User: A phenylalanine on a strand of the target sits against both CDR1 and CDR2 of a nanobody. I want to see how edits change this interface.

The target is a bacterial lipocalin-like domain-containing protein: MKKWFLVCLIFVTPLALADGHGDLGLEKRQPDAPMNVTSVVLGEDVTSVSAEGDMEGYGKVYVTYHLSYNAARTGGTVDGQGRGFTPDGYASGRFQGFWELVDGVVVMRNVVNITDNTMNLDVIKFNPLTRELVVQAYILK

The starting nanobody is: QVQLQESGGGLVQAGGSLRLSCAASGSNIRRLIMGWYRQAPGKQREFVAISVGEMTLYAGSVKGRFTISRDNAKNTVYLQMNSLEPEDTAVYYCNVLPPADEYWGQGTQVTVSA

Reply: That phenylalanine is target F98, which meets binder I33 and V52. Numbering is sequential along each chain, not an antibody scheme. Every structure and outcome here is a prediction, not an experimental result. Each variant is compared with the template, the best design so far.

User: True or false: V52A, in CDR2, changes binding very little.

Reply: False; predicted binding deteriorates sharply. Valine lies against target Q96, G97, F98 and V111, while alanine reaches only V111. Binder F47 also loses target M119 and K141. In this template, the smaller side chain probably leaves a gap.

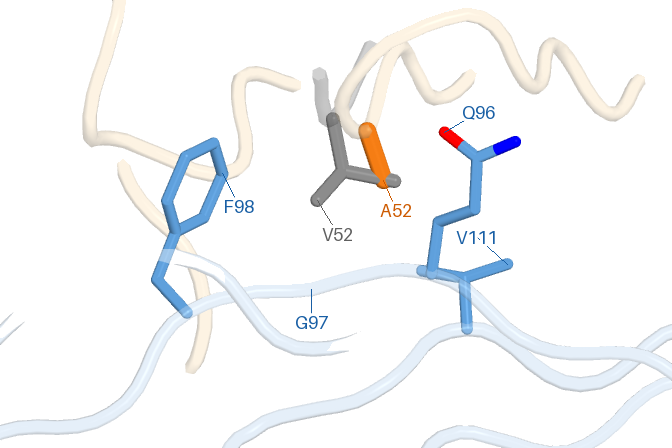
V52A beside target Q96, G97, F98 and V111, with the old side chain gray, the new one orange and the target blue. These views use one predicted model apiece and draw its polar contacts as dashes; the text follows the consensus of the predictions, so the two can differ.

User: Assess whether L32S, in CDR1, damages binding.

Reply: It doesn't; predicted binding improves, and this becomes the template. Either residue only grazes target F98. Elsewhere, binder R31 gains target F98 and binder L97 gains target L24, while binder P98 loses some packing. The benefit may be indirect, through how the loops settle.

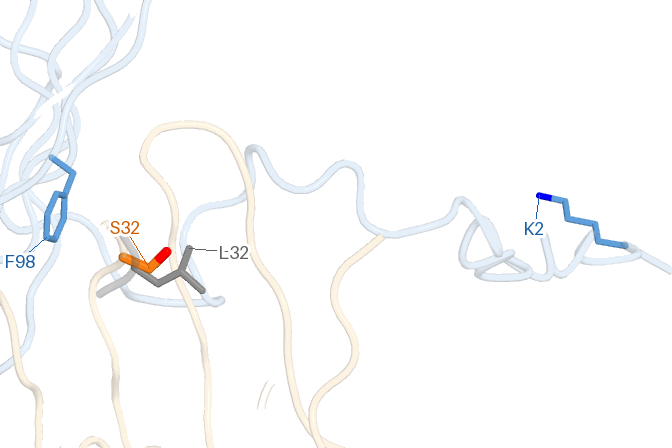
L32S with target K2 and F98.

User: Is it true that P99Y, in CDR3, would leave binding unaffected?

Reply: No, predicted binding would drop steeply. Tyrosine keeps proline's contacts with target F98, W99 and E100, but binder P98 and D101 lose their backbone hydrogen bonds with target R109. Proline's rigidity may hold the loop in shape for those bonds.

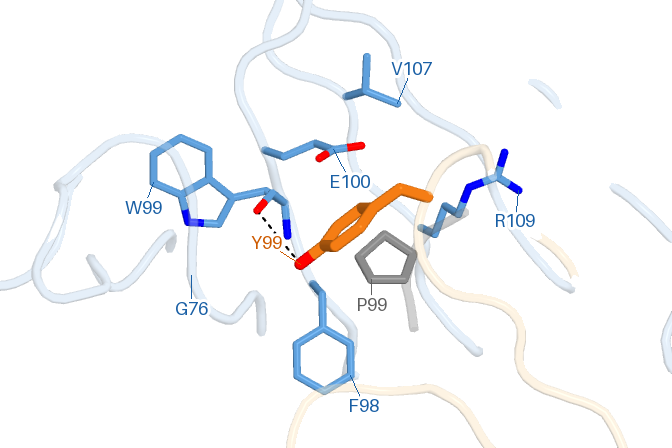
P99Y with target F98, W99, E100 and R109.

User: True or false: S32Y+M55E changes binding very little.

Reply: False; predicted binding is far weaker, and no reliable pose emerges. Binder M55, in CDR2, rests on target F95, Q96 and V111, where a charge could be costly. Tyrosine might also crowd CDR1, so neither edit can be singled out.

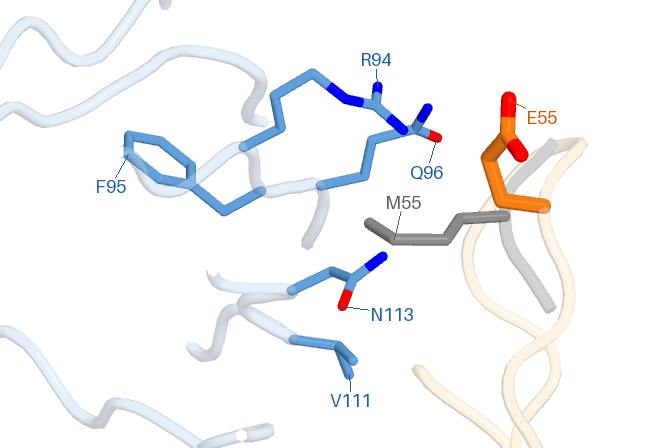
M55E laid onto the template's pose, with target R94, F95, Q96 and V111.

User: Assess whether I33T, in CDR1, damages binding.

Reply: It does; predicted binding suffers badly, and the nanobody's placement becomes uncertain. Isoleucine nestles among target F98, R109, N110 and V111. Threonine is smaller and polar, probably a poor filler for this largely greasy spot.

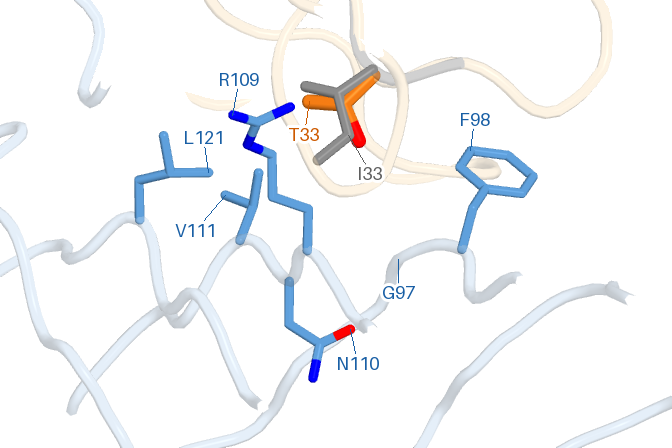
I33T laid onto the template's pose, with target F98, R109, N110 and V111.

User: Is it true that P99W would leave binding unaffected?

Reply: No, it is expected to fall a long way. Tryptophan leaves target F98, W99 and E100 for V107 and R109. As with tyrosine, binder P98 and D101 lose their bonds with target R109, again suggesting that proline shapes the loop.

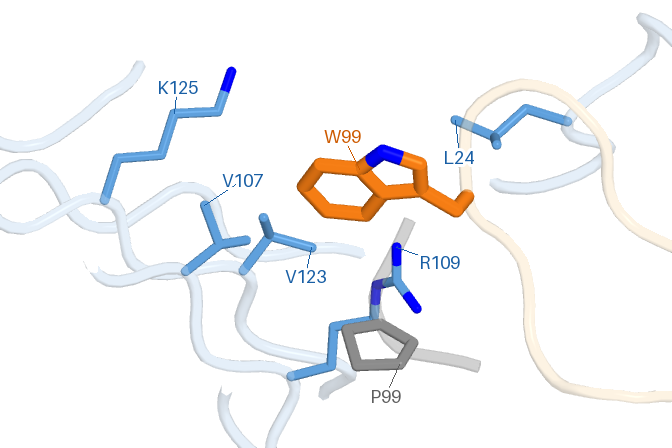
P99W with target V107 and R109, the old binder laid onto the new pose.

User: True or false: V52I changes binding very little.

Reply: False; modelled binding deteriorates greatly. Isoleucine keeps target Q96, F98 and V111 but loses G97, and binder E54 loses its backbone hydrogen bond with target Q96. The extra carbon may push CDR2 off the strand.

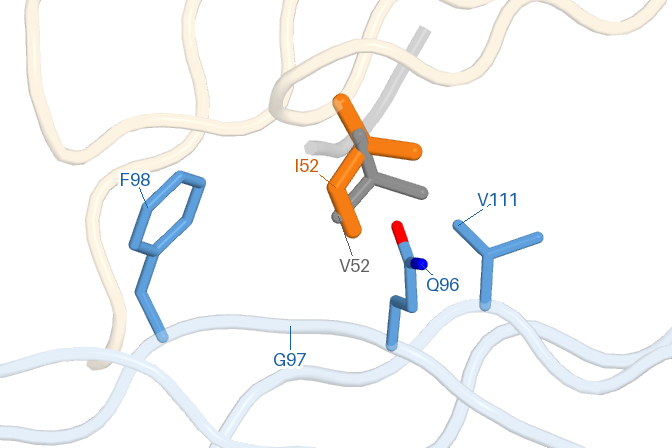
V52I with target Q96, G97, F98 and V111.

User: Assess whether G53L, in CDR2, damages binding.

Reply: It doesn't; predicted binding improves, making this the template. Glycine only skims target Q96 and F98, whereas leucine settles against both and reaches T77. Binder M55 also gains a backbone hydrogen bond with target Q96. Leucine seems to cover surface that glycine leaves bare.

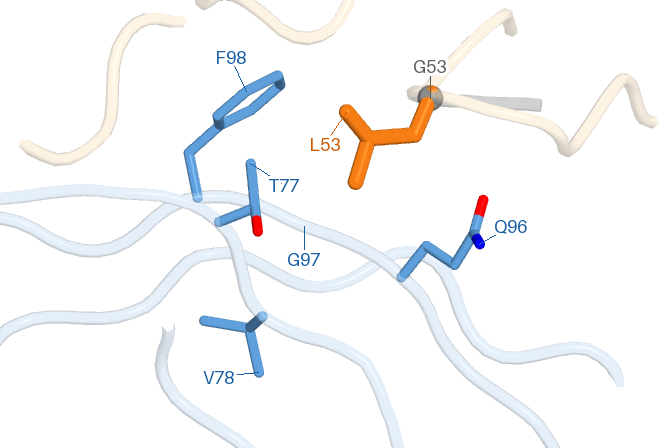
G53L with target T77, Q96 and F98.

User: Is it true that E54Q, in CDR2, would leave binding unaffected?

Reply: Yes, essentially unaffected in the prediction. Glutamine keeps the backbone hydrogen bond with target Q96 and adds another bond to it, without evident benefit. The charge seems dispensable, but the template keeps E54.

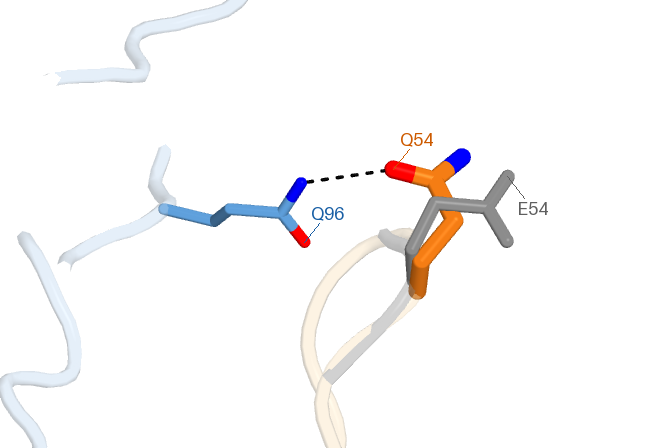
E54Q with target Q96.

User: True or false: E102G, in CDR3, changes binding very little.

Reply: False; predicted binding deteriorates. Glutamate lies against target G20 and L24, though close to the like charge of D23. Glycine removes that repulsion but only brushes target L24 and G25, and binder L97 loses L24 too. Lost packing or a looser loop may outweigh the relief.

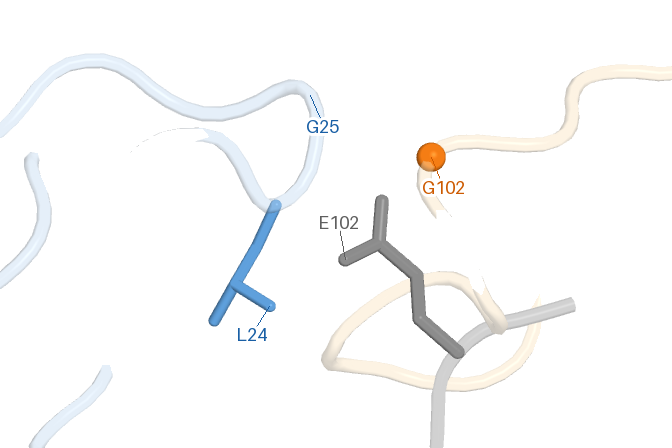
E102G with target L24 and G25, the old binder laid onto the new pose.

User: Assess whether L53F+N95L damages binding.

Reply: It does; computed binding suffers. Phenylalanine meets the same target residues as leucine, but binder E54 and M55 lose their backbone bonds with target Q96. At the base of CDR3, asparagine grazes target L24, while leucine finds no lasting partner. The ring may displace CDR2, though either edit could be responsible.

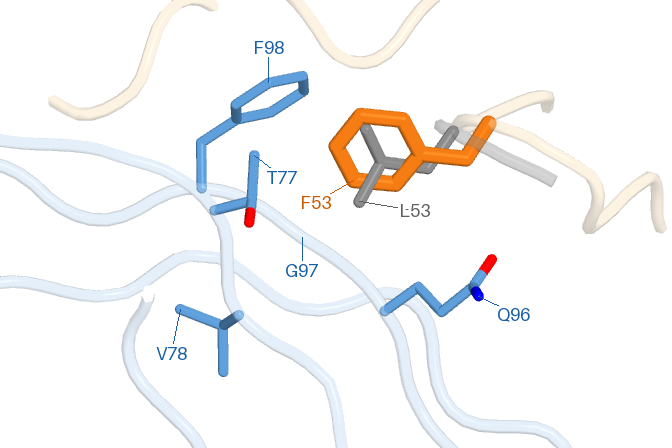
L53F with target T77, Q96 and F98.

User: Is it true that M55H would leave binding unaffected?

Reply: No, predicted binding would plunge. The pose shifts, and histidine ends up at target L140, giving up methionine's hold on F95, Q96 and V111. Binder V52 loses target G97 and F98 as well. A flexible, nonpolar chain apparently fits here better than a polar ring.

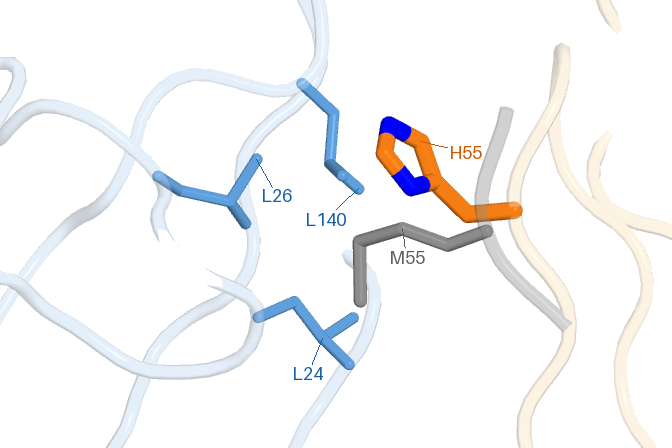
M55H with target L24, L26 and L140, the old binder laid onto the new pose.

User: True or false: S32N changes binding very little.

Reply: False; predicted binding weakens. Asparagine, like serine, is only marginally in touch with target F98, while binder V52 loses target G97 and F98. Leucine also trails serine, so small size may matter, though the direct contacts don't show why.

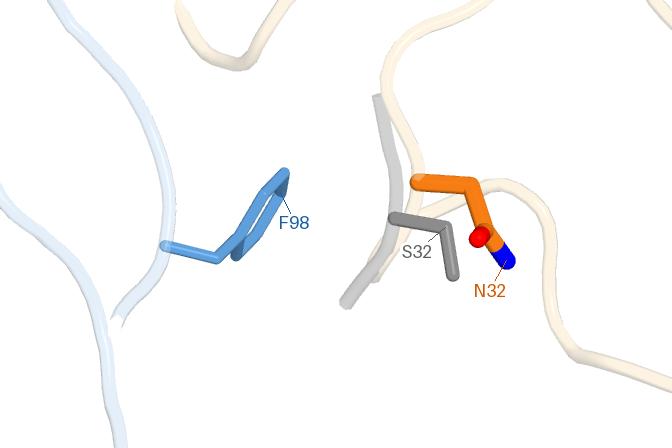
S32N with target F98.

User: Assess whether R30S+V52A damages binding.

Reply: It doesn't; predicted binding improves, and both edits enter the template. Binder position 30, in CDR1, hardly reaches target F98 either way, and alanine again touches only target V111. However, binder M55 gains target R94 and N113, and framework Y37 gains target L24. V52A alone hurts the starting design, but now L53 covers target Q96 and F98, which may free CDR2 to settle differently. Neither edit can be credited separately.

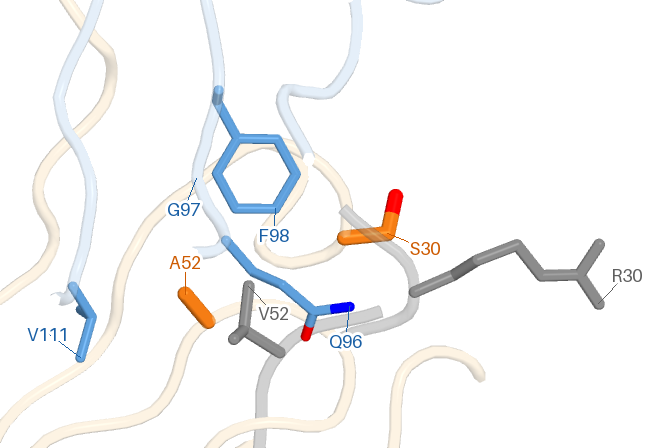
R30S+V52A with target Q96, G97, F98 and V111.

User: Is it true that A52Y would leave binding unaffected?

Reply: No, predicted binding would drop drastically, leaving no dependable pose. Alanine sits against target V111, in a space where even isoleucine seems too large. Tyrosine probably cannot fit.

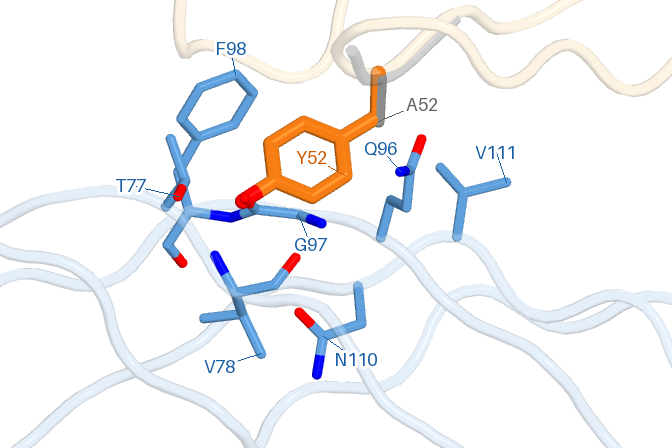
A52Y laid onto the template's pose, with target Q96, G97, F98 and V111.

User: True or false: S30I changes binding very little.

Reply: True, as predicted. Both side chains stay at the fringe of target F98, so the added nonpolar bulk has little to bury against. Binder R31 gains target N70 and F98 to no clear effect, and S30 stays.

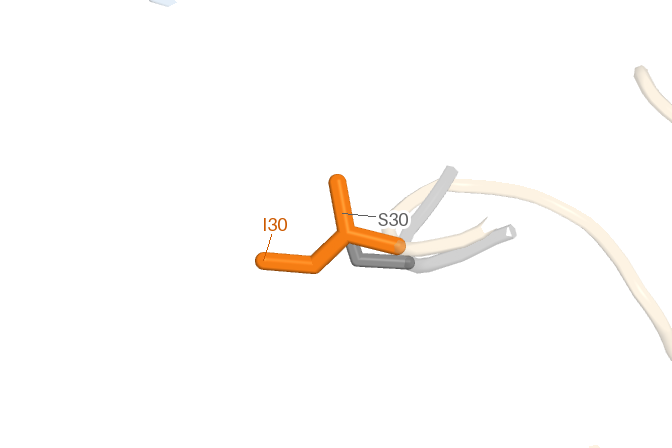
S30I, with no target residue close enough to be drawn.

User: Assess whether A59R, in CDR2, damages binding.

Reply: It doesn't; modelled binding is stable. Alanine scarcely reaches target K141, while arginine lies along it and hydrogen-bonds to its backbone. Such a bond at the rim may gain little over one to water. The template keeps A59.

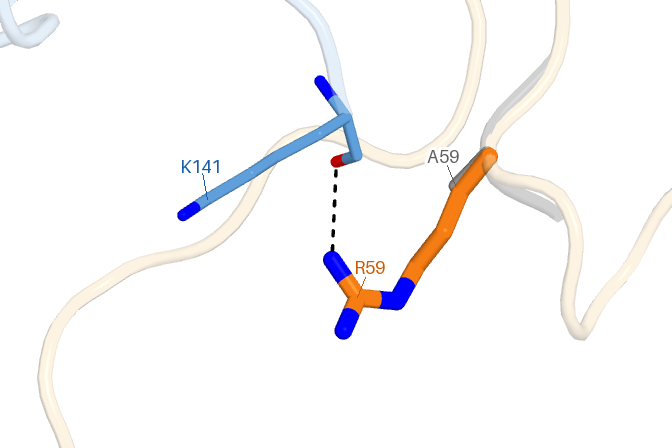
A59R with target K141.

User: Is it true that R31H+L97W would leave binding unaffected?

Reply: No, expected binding would fall sharply. In CDR1, histidine makes closer contact with target F98 than arginine does. In CDR3, tryptophan keeps leucine's partners, target L24, R109 and L121, adds G22 and V123, and bonds to the G22 backbone. Yet binder Y37, F47 and M55 lose target L24, K141 and N113, respectively. The bulk may pry the interface apart, but the two edits aren't separated.

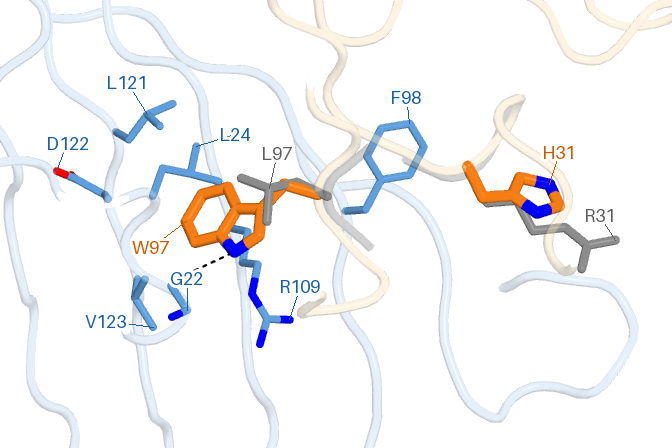
R31H+L97W with target G22, L24, F98, R109, L121 and V123.

User: Which design is best overall?

Reply: The one carrying R30S+L32S+V52A+G53L, which is predicted to bind far better than the start, with a confidently modelled interface: QVQLQESGGGLVQAGGSLRLSCAASGSNISRSIMGWYRQAPGKQREFVAISALEMTLYAGSVKGRFTISRDNAKNTVYLQMNSLEPEDTAVYYCNVLPPADEYWGQGTQVTVSA

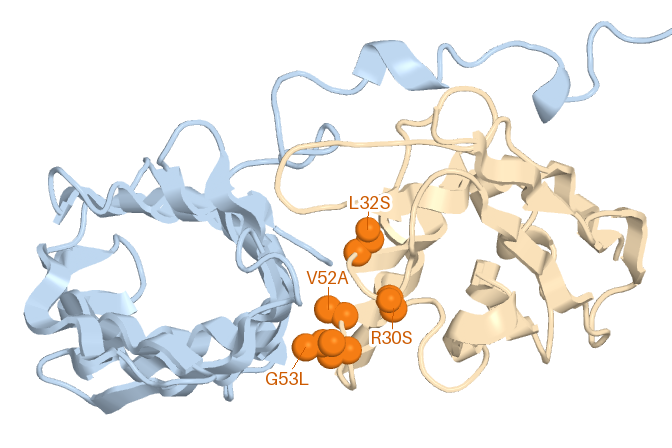
The final complex, with the target pale blue, the binder pale orange and side chains that differ from the start as orange spheres.

User: What does this target want from a binder?

Reply: The predictions favor closely fitted nonpolar side chains across the target strands bearing F98 and V111: binder I33 between those residues, L53 over target T77, Q96 and F98, and flexible M55 by target F95 and V111. Binder position 52 should stay small, with alanine succeeding only alongside S30, S32 and L53. Serine is the best residue tried at position 32.

They also favor keeping backbone hydrogen bonds, from binder E54 and M55 to target Q96 and from binder P98 and D101 to target R109, with proline at binder position 99. Binder L97, E102 and framework Y37 and W104 gather around target L24, while F47, I50 and L57 cover the region from target V111 to L140.

They disfavor larger side chains at binder position 52, aromatics at 99, threonine at 33, histidine at 55 and glycine at 102. Aromatics at 32, 53 and 97 are suspect, though seen only in paired edits. Extra hydrogen bonds from positions 54 and 59 bring no clear predicted gain.